# Design review: a minibinder against the ribonuclease P protein component

An arginine projects from a basic helix of the target, the ribonuclease P protein component from Pseudomonadota, beside a hydrophobic patch and a lysine-bearing loop. A 91-residue helical minibinder is modelled across this site. All structures and binding effects here are computed, not measured.

Target sequence: MHALRFTKQAKLIKTDEFSSVFNFRKRIFAQFLAVHYQPNALARPRLGLVVGKKTAKSAVHRNYMRRVLREFFRLHQQSINPLDLVVRVQKKFNKKDFLAVVQEFDSLLKKVNQRTSLNSQQNNTNASPLKGNQPL

Starting binder: PTEEEEEELAELRRLFRRAHRLNRRIMRKVDRGEPVSKGELRAFARANKEAMEFADAFQPEDPGVIGIRDMLSMMLDYMLNGVDDYEEANQ

Co-folded model of the target and the binder:
């Protein structure tokens, strides 16, 4: 078993998969990262990464940031609940920010795990999940 | 939502669909290991930029419309990142 591989099955690929997570309206914002999440019926978490041109104009820099986040996910995926995750970089980071970014991502993943494990009863969270019916 | 907001959202969706169609053609070639022409990459880049600029200028007040604009903007960035991957691999 390739327990630490970032396999094709662990990757969100289709735009419909991204819109489903976004329309579920479960999200957490931090300094560098925003995480959208939705429980899935799989035995593993899946990851979609988004870095916009407004965040970083250089494709080389966008690729660096996605690589940092992808590698962190790959190494920790066994500890993440079966969720579809869309992670967007909202503030550009570079090598000097590496520790802060990975600590932030770690904290976000722990929060998402808590919200989907211990708080799954949802007795005090009544934000209606708005599911857009519009195909994309 | 106002009639103007609905009309602008419809235009954003049209621009998005054009960029998405071009992106799907590119990604299908990538999946098959086929080369993507410079013309195809430029066509996508222009459509993606046009859709993003429209989305950036579109300032609706209705929360549902804001949500859809933001979702489409994120998806345009995701499509750009797929092209980023292709271009890095073929340097």

That arginine is target R66, which initially meets N81 and D85 on binder helix 3. The same helix lays M71, M74 and Y78 against the patch around target F18, F22 and V50. Every substitution is in the binder, and each mutant is compared with the parent, the best design up to that point.

## The flank of helix 1

Once F16→L is adopted, the binder is predicted to hold the target more loosely. Binder F16 has no lasting target contact, while the leucine rests against the target's terminal L136. That added contact does not explain the decline, and F16 stays.

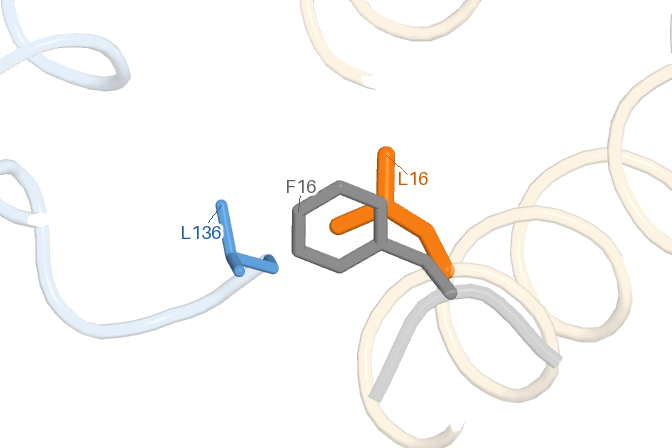
F16→L near target L136, with the old side chain gray, the new one orange and target residues blue. These views use one predicted model apiece and draw its polar contacts as dashes; the discussion ignores those that don't recur across predictions.

## The binding face of helix 3

Checked in silico, D85→M looks like a large downgrade. Binder D85 forms a salt bridge with target R66, and with methionine there the binder cannot be placed reliably. Losing a negative charge beside this basic helix is a plausible cause, and the parent keeps its aspartate.

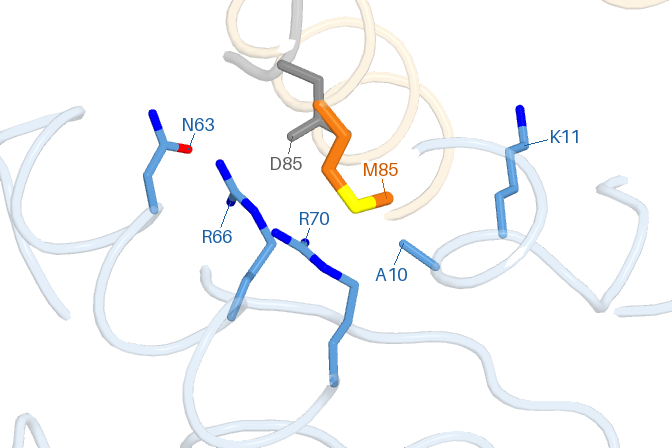
D85→M among target A10, K11, N63, R66 and R70.

The change is Y78→Q/L80→Q, and the predicted effect is a looser hold. Binder Y78 hydrogen-bonds to the backbone of target L12 and I13 and lies against I13, T15, F18 and V50, while binder L80 leans on target K53. Neither glutamine keeps a steady contact. The binder shifts, losing the salt bridge from its D56 to target K54 and some methionine packing, and its R69 approaches that lysine's like charge. Glutamine probably supplies too little nonpolar surface, though the two effects cannot be separated. Neither substitution is kept.

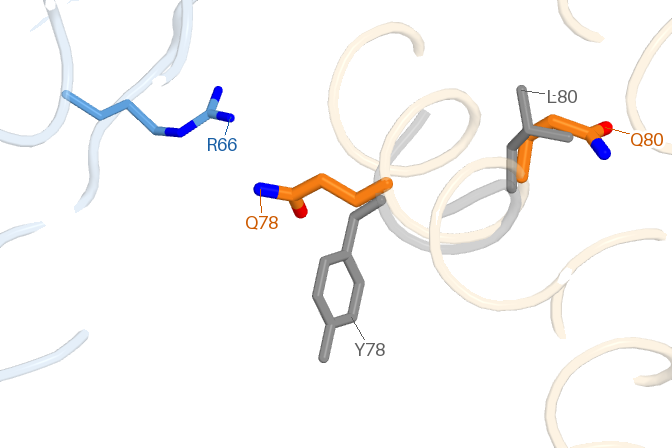
Y78→Q/L80→Q near target R66, with the old binder laid onto the new pose.

The expected effect of R13→N/D77→N is much weaker binding. In the parent, R13 makes no regular target contact and D77 sits against target G52. The mutant has no dependable binding position and is dropped. An acid may suit the neighbouring target K53 and K54, but asparagine also favours helices poorly, so either substitution could contribute.

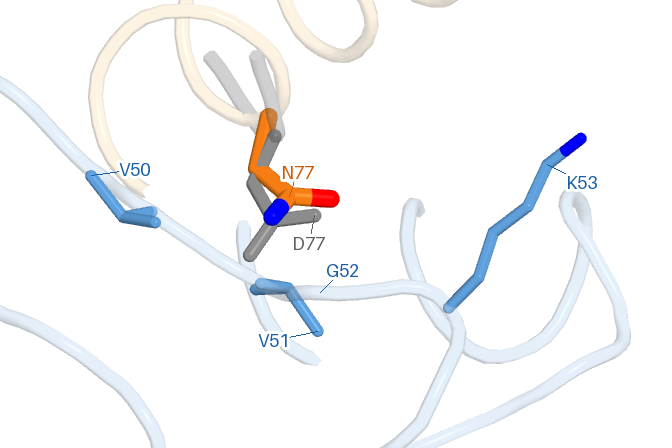
D77→N beside target V50, V51, G52 and K53.

## The outer helices and the charged rim

E6→L/N48→R greatly strengthens predicted binding. Binder position 6 has no stable target contact before or after. Position 48, previously without a partner, now puts a positive charge near target K53, which would ordinarily be unfavourable.

Elsewhere, binder N81 gains hydrogen bonds to target R66 and the L49 backbone, and binder L80 reaches target G52. Binder Y78 lets go of target I13, and binder M75 of target S19. The benefit may come from a reseating of helix 3, but neither substitution can be credited alone. This mutant becomes the parent.

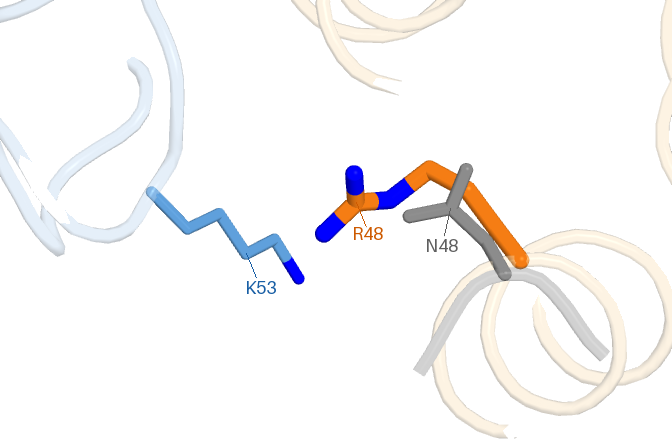
N48→R beside target K53.

The short version for R48→A/E88→R is that binding is expected to be far worse. Alanine removes the like charge near target K53, but arginine replaces binder E88, which hydrogen-bonds to target N63 and forms a salt bridge with R67. No convincing complex emerges. Charge reversal against the basic helix is the likelier culprit, although it is not isolated. The parent stands.

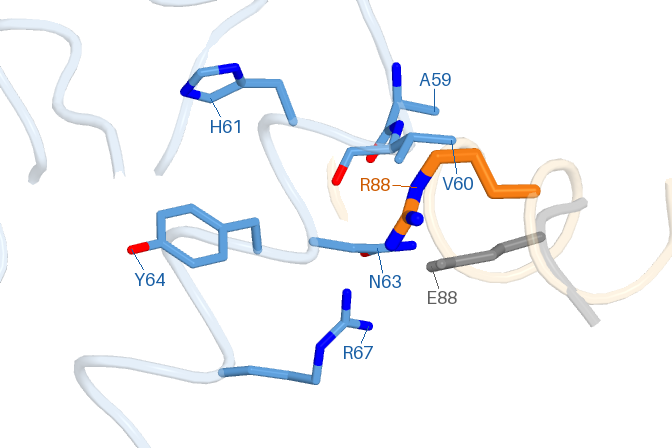
E88→R laid onto the earlier design's pose, with target A59, V60, H61, N63, Y64 and R67.

## The strand edge beside target R66

With D70→N/N81→G in place, the modelled binder holds far more loosely. Binder D70 only grazes target F22, whereas binder N81 links the target's L49 backbone to R66. The mutant's placement is uncertain, and it is set aside. Glycine has no side chain to make that link and tends to destabilise helices, so it probably accounts for more of the loss.

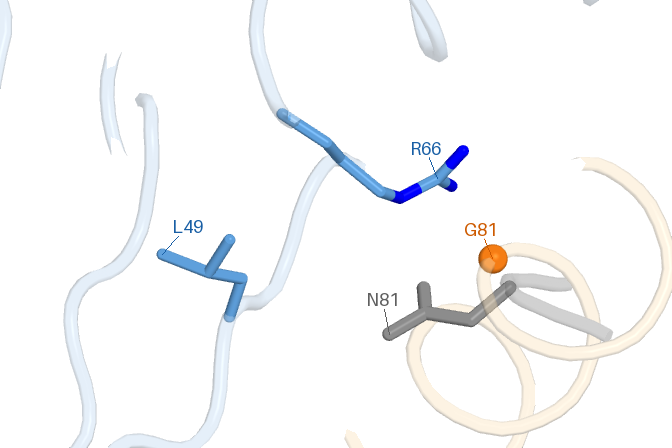
N81→G with target L49 and R66.

In silico, D56→E/N81→E comes out as a severe downgrade. Binder D56 pairs with target K54, and glutamate keeps that charge at a longer reach. At binder position 81, glutamate might attract target R66 but cannot donate a hydrogen bond to the strand backbone as an amide can. With no trustworthy model of the complex, this remains an inference. Both substitutions are discarded.

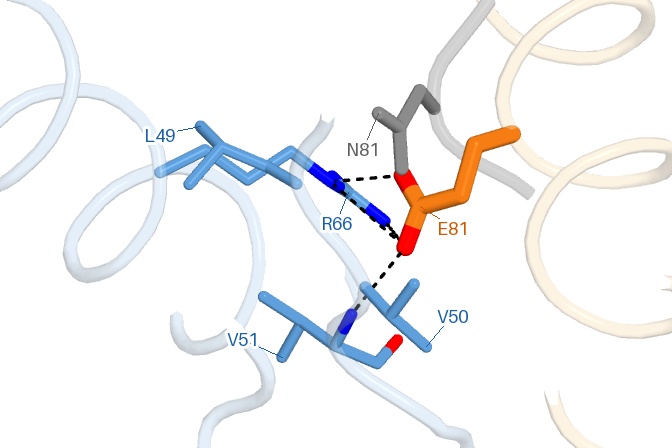
N81→E with target L49, V50, V51 and R66.

## The early turns of helix 3

For V65→I, the computed hold is neither tighter nor looser. Neither side chain engages the target consistently, so the extra carbon appears to be tolerated without adding anything. The parent retains valine.

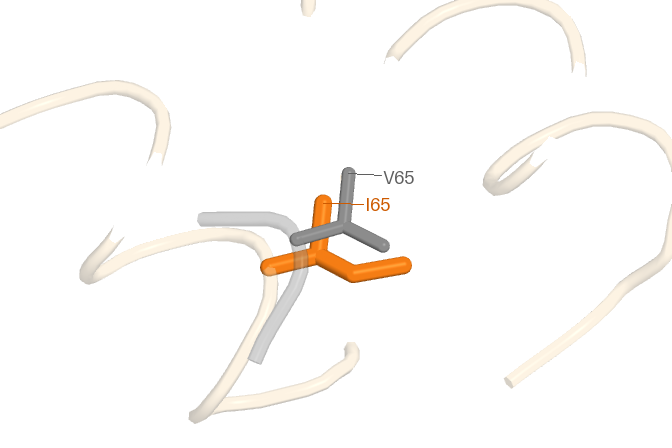
V65→I, with no target residue close enough to be drawn.

The predicted effect of M71→I is that binding gets much weaker. Isoleucine still touches target S19 and F22, as methionine does, but binder Y78 loses its packing against target G48, L49 and V50. A rigid, β-branched side chain may seat the helix differently from flexible methionine, with the cost paid two turns along. M71 stays.

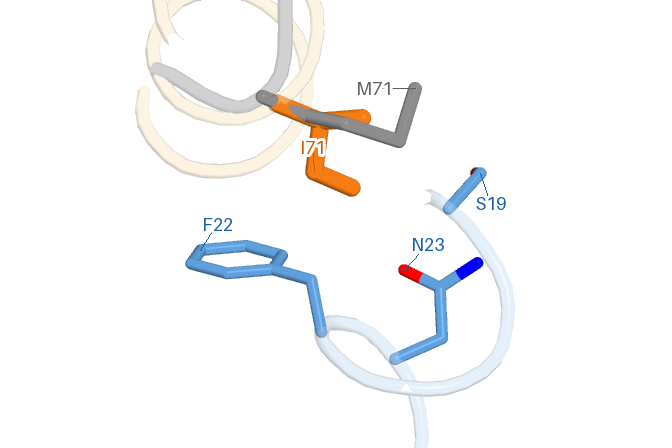
M71→I against target S19, F22 and N23.

## The C-terminal half of helix 3

N81→R/E88→D sharply weakens modelled binding, and the mutant finds no reliable position. Arginine brings bulk and positive charge to the spot where binder N81 bonds with target L49 and R66. Aspartate keeps the charge of binder E88 but may fall short of target N63 and R67. Either could do harm, and neither is carried forward.

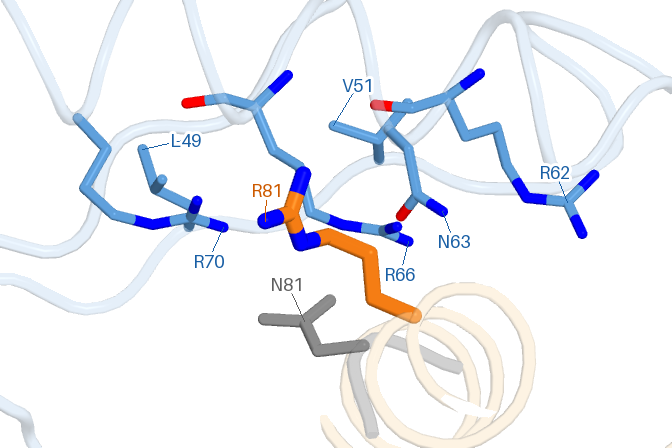
N81→R laid onto the earlier design's pose, with target L49, V51, R62, N63, R66 and R70.

In short, L80→A/N81→T is predicted to bind much worse. Binder L80 covers target G52, K53 and R62, a span that alanine is probably too small to fill. Threonine is polar, but shorter than asparagine and branched, so it may miss target L49 and R66. The bound arrangement is unresolved, and the parent is unchanged.

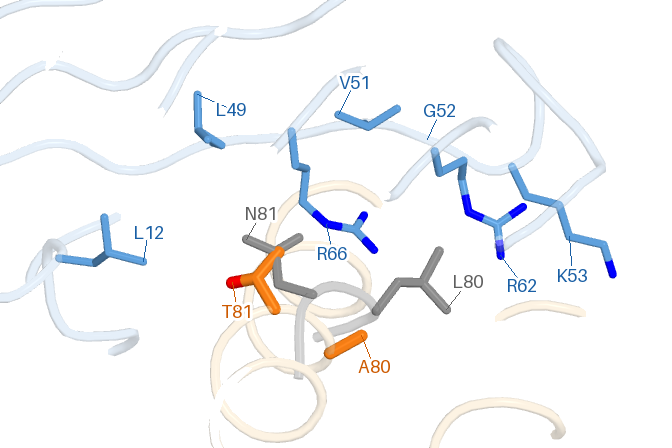
L80→A/N81→T among target L12, L49, V51, G52, K53, R62 and R66.

Once E87→M is adopted, the binder is expected to grip the target more tightly. Neither residue has a persistent target partner, so the contacts do not explain the gain. Methionine might steady the helix by easing repulsion within an acidic stretch of the binder. This mutant becomes the parent.

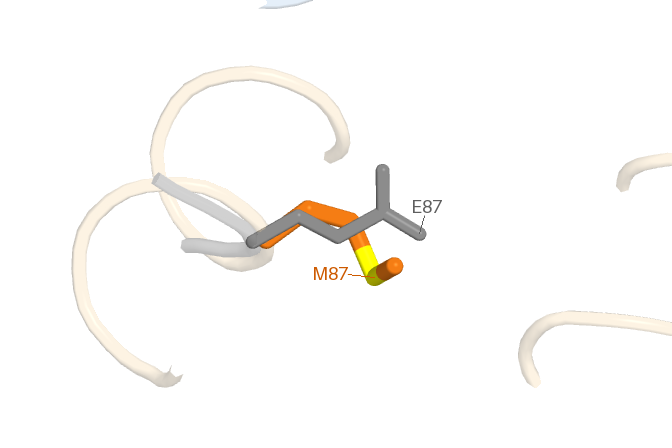
E87→M, with no target residue near enough to be shown.

A computational check of L80→I/N81→P points to a large downgrade. The parent's L80 contacts target G52, K53 and R62, and its N81 bonds with target L49 and R66, but the mutant cannot be positioned with any certainty. Proline lacks both the side-chain amide and the backbone NH that a helix uses, and the branching of isoleucine may add strain. The pair is dropped.

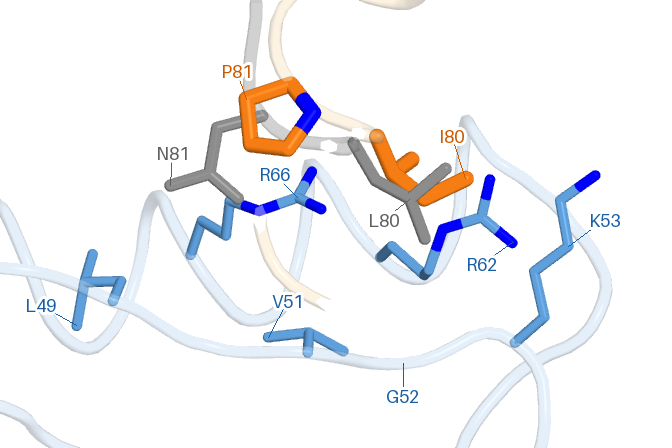
L80→I/N81→P laid onto the earlier design's pose, with target L49, V51, G52, K53, R62 and R66.

The change is N81→S alone, and the predicted hold is far looser. Serine hydrogen-bonds to the backbone of target V51, giving up asparagine's bonds to L49 and R66. Binder H20, M71 and Y78 lose contact with target T15, S19 and L49, respectively, in H20's case a hydrogen bond. Binder D85 gains salt bridges with target K11, R66 and R70, which evidently do not compensate. Serine seems too short to join the strand to the arginine, and N81 stays.

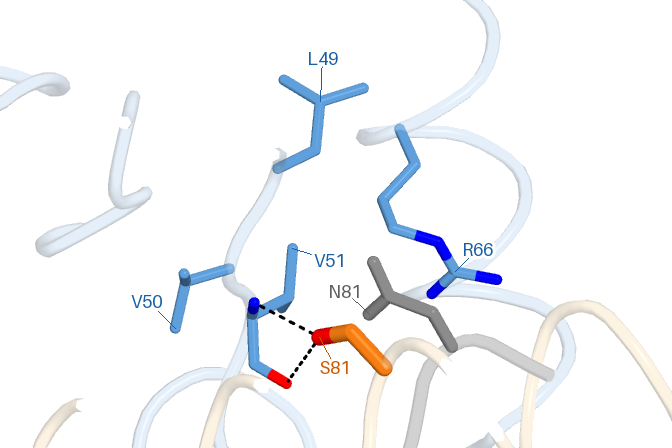
N81→S with target L49, V50, V51 and R66.

## Helix 1 beside target T15

The expected effect of F16→R is that binding gets neither stronger nor weaker. Binder F16 has no sustained target contact, and arginine only brushes target T15, apparently too lightly to matter. The parent is retained.

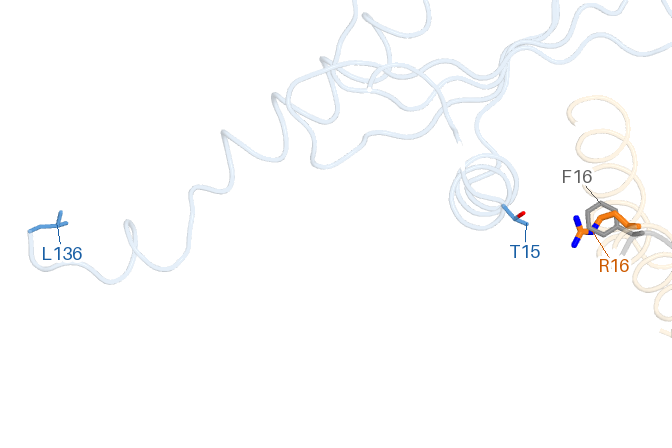
F16→R near target T15 and L136.

## The whole interface

The best design carries E6→L/N48→R/E87→M. It is predicted to bind far better than the starting binder, and its interface is modelled with confidence.

Final binder: PTEEELEELAELRRLFRRAHRLNRRIMRKVDRGEPVSKGELRAFARARKEAMEFADAFQPEDPGVIGIRDMLSMMLDYMLNGVDDYMEANQ

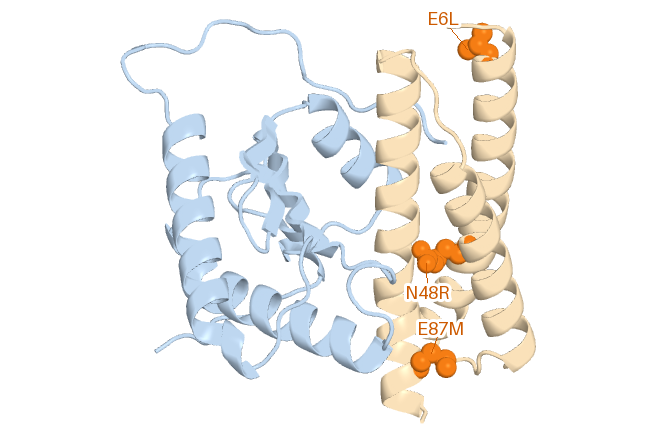
The final complex, with the target pale blue, the binder pale orange and side chains that differ from the start as orange spheres.

The predictions favour a helix that is hydrophobic over target F18, F22 and V50 and acidic along target R62, R66 and R67. On the binder, that means flexible methionine at 71, supported by the untested M74 and M75, with tyrosine at 78 and leucine at 80. Asparagine at 81 joins the two regions through hydrogen bonds to the target's L49 backbone and R66. Every mutant replacing it fares far worse, although only serine is tried alone.

Binder D84 and E88 pair with the target's arginines, while binder D56 and H20 hold target K54 and T15 at the edges. Aspartate is also favoured over methionine at binder position 85, though its starting salt bridge is absent from the final model. Binder L6, R48 and M87 are worth keeping, and their benefit appears indirect. The predictions argue against isoleucine at binder position 71 and, less certainly because the evidence comes from paired substitutions, against glutamines at 78 and 80, glycine or proline at 81, and positive charge facing the target's basic helix.